Reading an antibody interface with a ubiquitin Mut7-C domain-containing protein

A phenylalanine sits in a loop of the target, its aromatic ring following directly on a charged aspartate and lysine. It belongs to a ubiquitin Mut7-C domain-containing protein from Anaerolineae, and the binder facing it is an antibody Fv. All structures and outcomes here are computed predictions, untested by experiment.

The target sequence is: MVEVRVFGALWEHLEPRLELDLERCDVSVADLIARLGIDPAEVGIVTVDGRQSNFDKFVPASCRVCIFPLMSGG

The starting design is: VH: QVQLVQSGAEVKKPGASVKVSCKASGYTFTDYGMHWVRQAPGQGLEWMGRIDSDDGETKYAPRLQDRVTMTRDTSTSTVYMELSSLRSEDTAVYYCARLNDYEPAYWGQGTTVTVSS VL: DVVMTQSPLSLPVTLGQPASISCKSSQSLEDDRIPILLNWFQQRPGQSPRRLIYWASTLDSGVPDRFSGSGSGTDFTLKISRVEAEDVGVYYCMQRLQVPPTFGQGTRLEIK

Binder residues are marked HC for the heavy chain or LC for the light chain and numbered sequentially along each. Every design is built on and compared with the reference, meaning the best design so far.

Is HC Arg50→Asn likely to harm binding? Yes, the predicted harm is large. In CDR-H2, the arginine forms a salt bridge with target Asp26 and lies against target Phe58, the loop phenylalanine. Short, neutral asparagine probably cannot do both jobs, though this design yields no reliable bound structure to check.

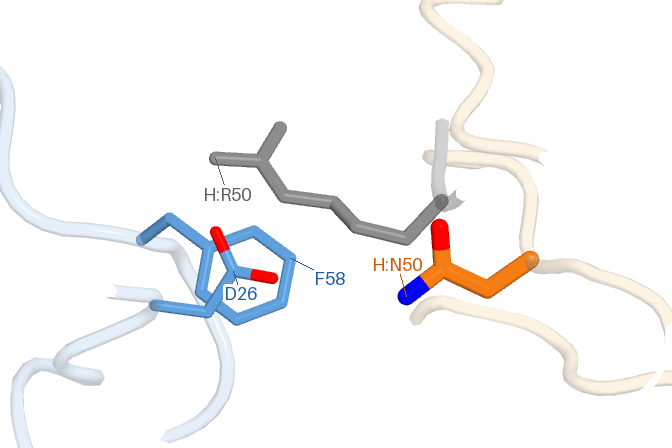
HC Arg50→Asn is shown with the old side chain gray, the new one orange, and target Asp26 and Phe58 blue. Dashes in these pictures mark polar contacts in a single prediction; the text goes by what most predictions agree on, which may be fewer bonds.

Would HC Arg50→Val be worth keeping? No, predicted binding declines steeply. The antibody's placement is again uncertain. Valine is hydrophobic, which might suit target Phe58, but it has little reach and no charge to offer target Asp26.

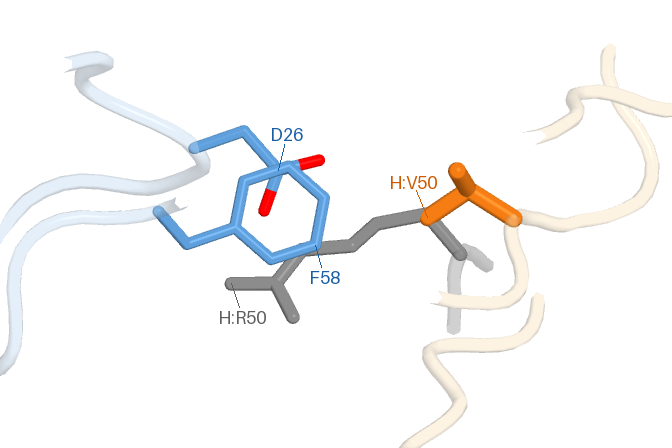
HC Arg50→Val is shown with target Asp26 and Phe58.

Can you tell whether HC Arg50→Lys is likely to hurt the interaction? Yes, it is predicted to hurt, though less severely. Keeping the positive charge may soften the loss, while lysine lacks the flat guanidinium group that can rest on a ring. Without a dependable model of the complex, this remains an inference.

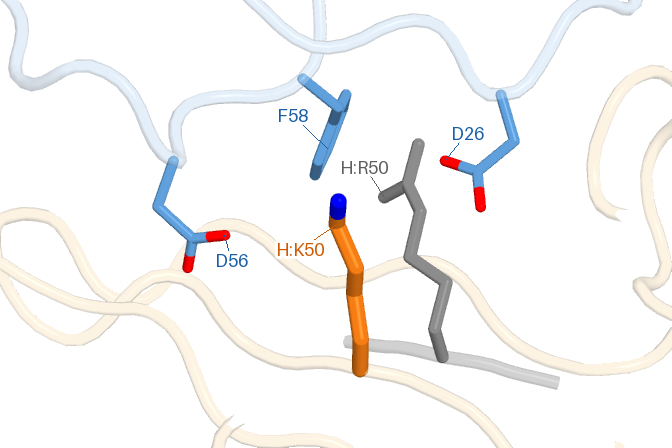
HC Arg50→Lys is shown with target Asp26, Asp56 and Phe58.

Is binding gained or reduced with HC Tyr32→Arg? Neither, as the prediction is about the same. The CDR-H1 tyrosine rests against target Asp56, whereas arginine only grazes it. Despite their opposite charges, no salt bridge appears.

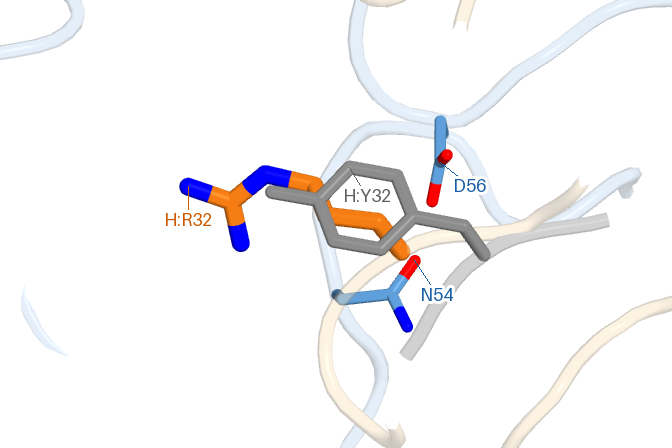
HC Tyr32→Arg is shown with target Asn54 and Asp56.

Would LC Arg33→Asn strengthen the binder's grip? Yes, predicted binding strengthens, and this design becomes the reference. Both side chains touch target Leu20 from CDR-L1, so the contacts do not explain the gain. Removing a positive charge near target Arg35 is one possible reason.

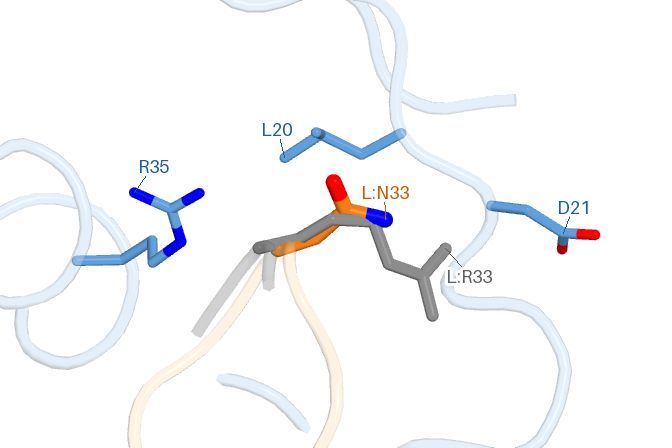
LC Arg33→Asn is shown with target Leu20, Asp21 and Arg35.

Is HC Thr30→Asn likely to be harmful? No, it is predicted to be neutral. Either residue merely brushes target Asn54 from CDR-H1. Neighbouring HC Asp31 now settles against that same asparagine, with no evident benefit.

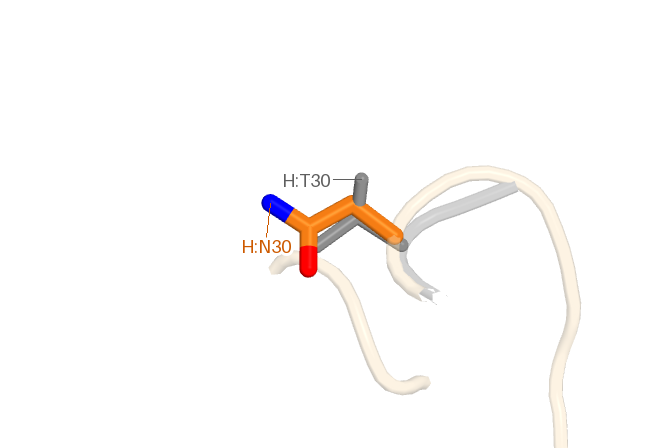
HC Thr30→Asn is shown with no target residue near enough to draw.

If HC Arg50→Ser were adopted, would it deserve to stay? No, computed binding falls sharply. The complex cannot be modelled with confidence, but a small hydroxyl side chain presumably replaces neither the salt bridge to target Asp26 nor the cover over target Phe58.

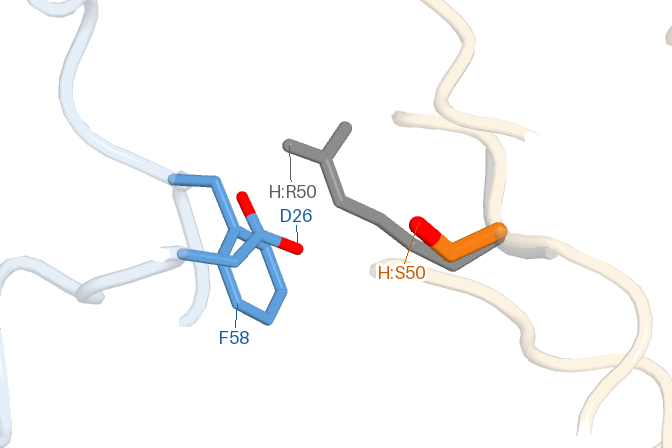
HC Arg50→Ser is overlaid on the reference's pose, with target Asp26 and Phe58.

Would you expect HC Asn100→Val to hurt the interaction? Yes, the prediction worsens. Both residues meet target Asp56 from CDR-H3, but a nonpolar side chain is probably a poorer neighbour for a carboxylate than an amide is. HC Tyr102 also loses touch with target Ala30, suggesting that the loop shifts.

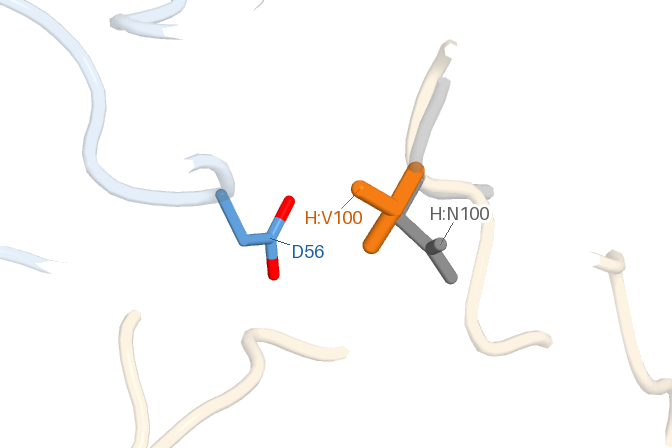
HC Asn100→Val is shown with target Asp56.

Does binding rise or fall with HC Tyr102→Phe? Neither, as modelled binding holds about level. This CDR-H3 tyrosine lies against target Ala30, Pro40 and Phe55. Phenylalanine keeps those contacts and adds target Ile33 and Ala34, so this hydrophobic patch seems not to need the hydroxyl.

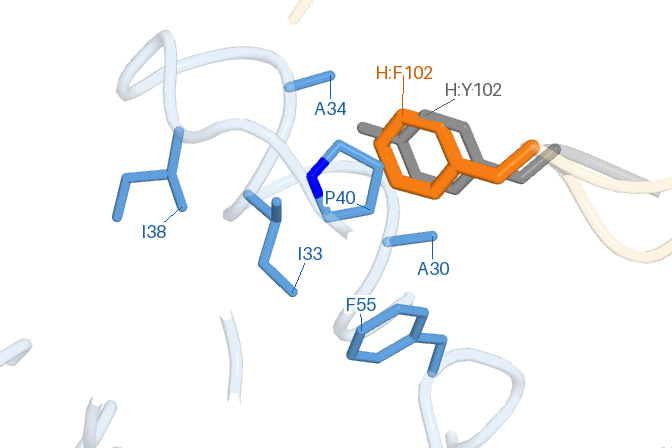
HC Tyr102→Phe is shown with target Ala30, Ile33, Ala34, Ile38, Pro40 and Phe55.

Would LC Leu97→Tyr tighten the hold on the target? No, predicted binding stays roughly where it is. Leucine and tyrosine both lean on target Cys25 from CDR-L3, and the larger side chain finds no new partner.

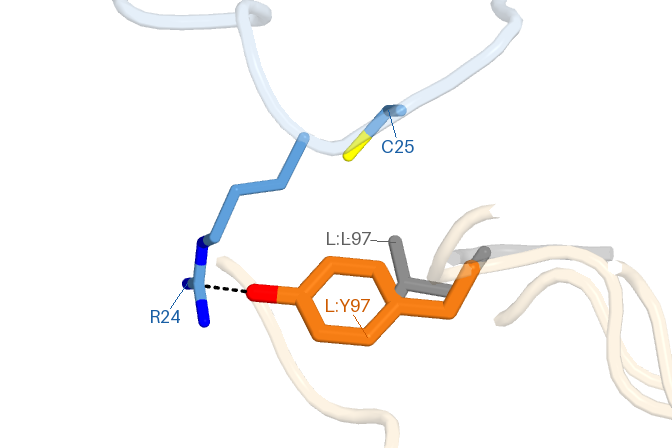
LC Leu97→Tyr is shown with target Arg24 and Cys25.

Is HC Asp55→Tyr likely to damage binding? Yes, a loss is predicted. The CDR-H2 aspartate forms a salt bridge with target Lys57, while tyrosine instead lies against target Arg51 and hydrogen-bonds to it. Hydrogen bonds also appear from HC Asp31 to target Asn54 and from LC Arg96 to the backbone of target Asp26. Apparently these do not repay the lost charge pair.

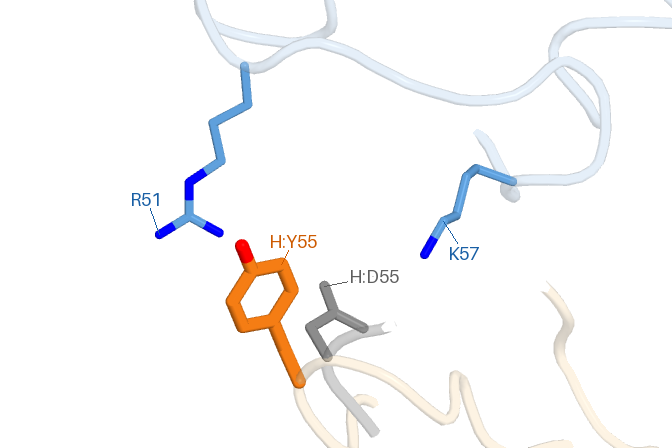
HC Asp55→Tyr is shown with target Arg51 and Lys57.

Would LC Arg96→Tyr be worth adopting? No, modelled binding declines. The CDR-L3 arginine makes a salt bridge with Asp31 on a target helix, whereas tyrosine only skims target Asp26 and Asp31. Losing the bridge probably contributes. In addition, HC Asp31 loses its backbone hydrogen bond to target Asn54, and HC Tyr102 parts from target Ala30.

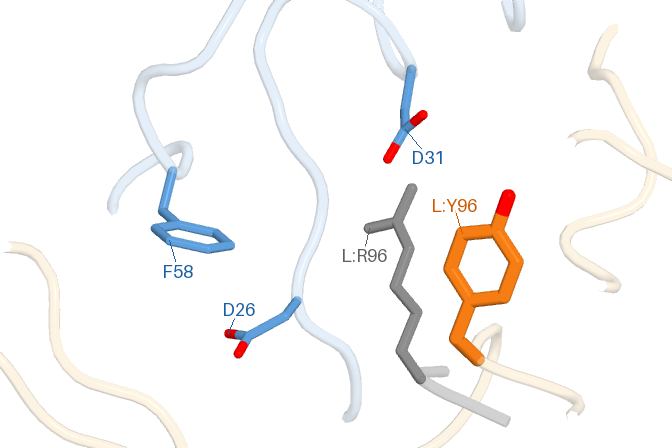
LC Arg96→Tyr is shown with target Asp26, Asp31 and Phe58.

Can you say whether HC Tyr102→Trp is likely to hurt? No harm is predicted, as the interaction stays much the same. Tryptophan retains target Ala30, Pro40 and Phe55 and also reaches target Ile33 and Ala34. The patch appears to accept a larger ring without rewarding it.

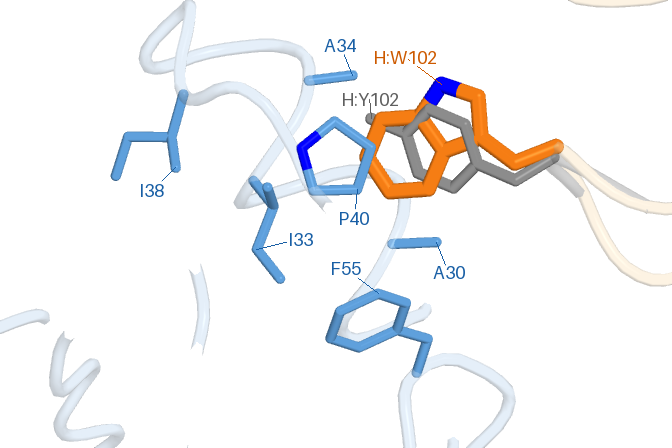
HC Tyr102→Trp is shown with target Ala30, Ile33, Ala34, Ile38, Pro40 and Phe55.

Is binding gained or reduced with HC Gly33→Thr? Gained, in the prediction, and the change joins LC Asn33 in the reference. Glycine offers only a backbone hydrogen bond from CDR-H1 to target Asp56. Threonine keeps it, adds a hydrogen bond to that aspartate's backbone and presses against target Phe58. Its hydroxyl and methyl groups seem to suit this partly polar, partly aromatic spot. Elsewhere, LC Leu97 gains a backbone-to-backbone hydrogen bond with target Asp26, while HC Asp54 gives up its salt bridge to target Lys57.

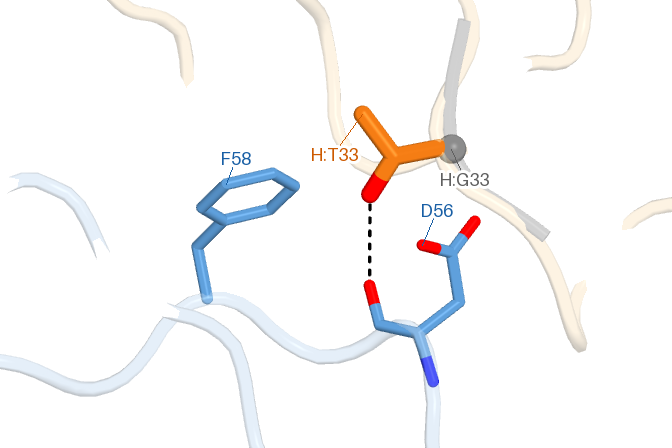
HC Gly33→Thr is shown with target Asp56 and Phe58.

Would HC Asp101→Pro strengthen the grip? Yes, computed binding improves, and the reference takes on this change too. The CDR-H3 aspartate sits close to target Asp31, negative beside negative, whereas proline rests on target Ala30. Trading repulsion for nonpolar contact is the likely benefit, and proline may also steady the loop. The gain comes even though HC Tyr32 no longer lies against target Asp56.

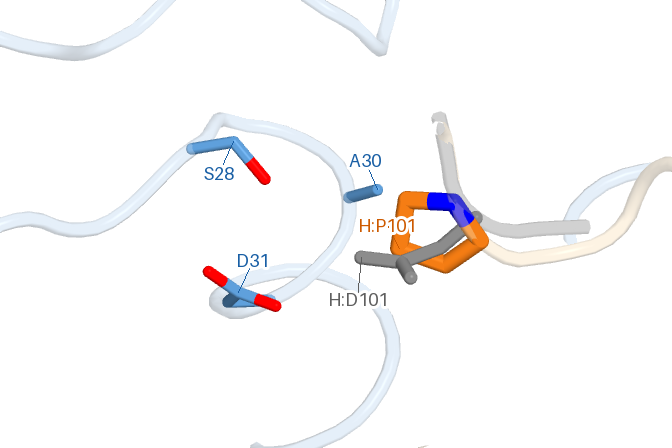
HC Asp101→Pro is shown with target Ser28, Ala30 and Asp31.

Is HC Tyr102→Val likely to harm binding? Yes, the predicted loss is large. In the current reference, tyrosine covers target Ala30 and Pro40 and hydrogen-bonds to the backbone of target Ala34. Valine scarcely reaches target Ala30 and is probably too small for the patch.

Other contacts rearrange as well. HC Asp55 and HC Glu57 lose their salt bridges to target Lys57, and HC Thr33 loses its bond to the backbone of target Asp56. New contacts from HC Thr30 to target Lys57, and from HC Tyr32 and HC Asn100 to target Asp56, evidently fail to compensate.

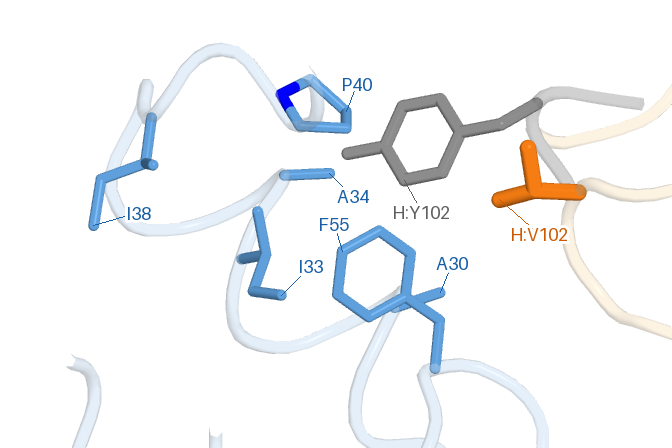
HC Tyr102→Val is shown with target Ala30, Ile33, Ala34, Ile38, Pro40 and Phe55.

If LC Arg96→Lys were adopted, would it be worth keeping? No, predicted binding drops greatly. Lysine preserves the salt bridge to target Asp31, so charge alone seems insufficient. Adjacent LC Leu97 loses both its contact with target Cys25 and its backbone bond with target Asp26, and HC Glu57 separates from target Lys57, although HC Tyr32 regains target Asp56. Arginine's shape may support the surrounding interface in a way neither lysine nor tyrosine does.

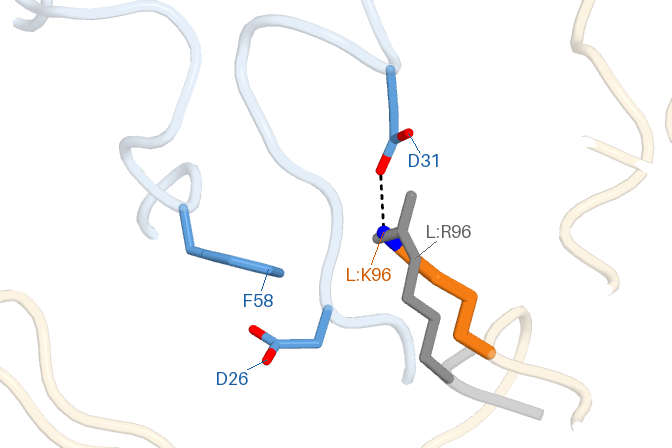
LC Arg96→Lys is shown with target Asp26, Asp31 and Phe58.

Would you expect HC Tyr102→Trp to hurt now that HC Thr33 and HC Pro101 are present? No, the predicted interaction is again about the same. Tyrosine's hydrogen bond to the backbone of target Ala34 disappears, while tryptophan spreads over target Ala30, Ile33, Ala34, Pro40 and Phe55. The effects may cancel, and the reference keeps tyrosine.

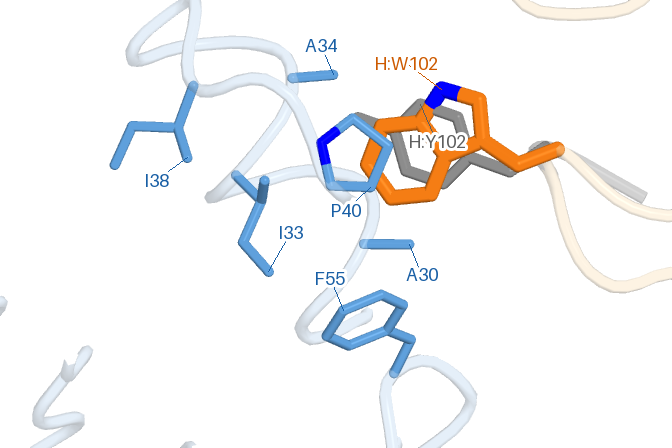
HC Tyr102→Trp is shown with target Ala30, Ile33, Ala34, Ile38, Pro40 and Phe55.

The best design overall carries LC Arg33→Asn, HC Gly33→Thr and HC Asp101→Pro. It is predicted to bind far better than the start, and its interface is modelled with confidence.

Its sequence is: VH: QVQLVQSGAEVKKPGASVKVSCKASGYTFTDYTMHWVRQAPGQGLEWMGRIDSDDGETKYAPRLQDRVTMTRDTSTSTVYMELSSLRSEDTAVYYCARLNPYEPAYWGQGTTVTVSS VL: DVVMTQSPLSLPVTLGQPASISCKSSQSLEDDNIPILLNWFQQRPGQSPRRLIYWASTLDSGVPDRFSGSGSGTDFTLKISRVEAEDVGVYYCMQRLQVPPTFGQGTRLEIK

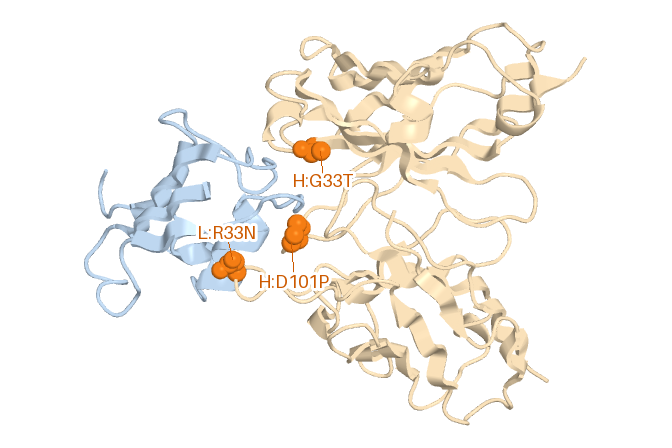
The whole final complex is shown with the target pale blue, the binder pale orange, and side chains that differ from the start as orange spheres.

What, then, does this target want from a binder? The predictions favor arginine at HC 50, against target Asp26 and Phe58, and at LC 96, against target Asp31. They favor an aromatic ring at HC 102 for the patch around target Ala30 and Pro40, where tyrosine, phenylalanine and tryptophan serve about equally. Along the target loop from Asp56 to Phe58, they prefer asparagine at HC 100, aspartate at HC 55 and threonine at HC 33. Proline suits HC 101 and asparagine suits LC 33, while the changes tried at HC 30, HC 32 and LC 97 make little difference.

The predictions argue against replacing either key arginine, even with lysine, and against shrinking HC 102 to valine. They also discourage valine at HC 100, trading the charge at HC 55 for a ring, and leaving an acidic side chain at HC 101 beside target Asp31.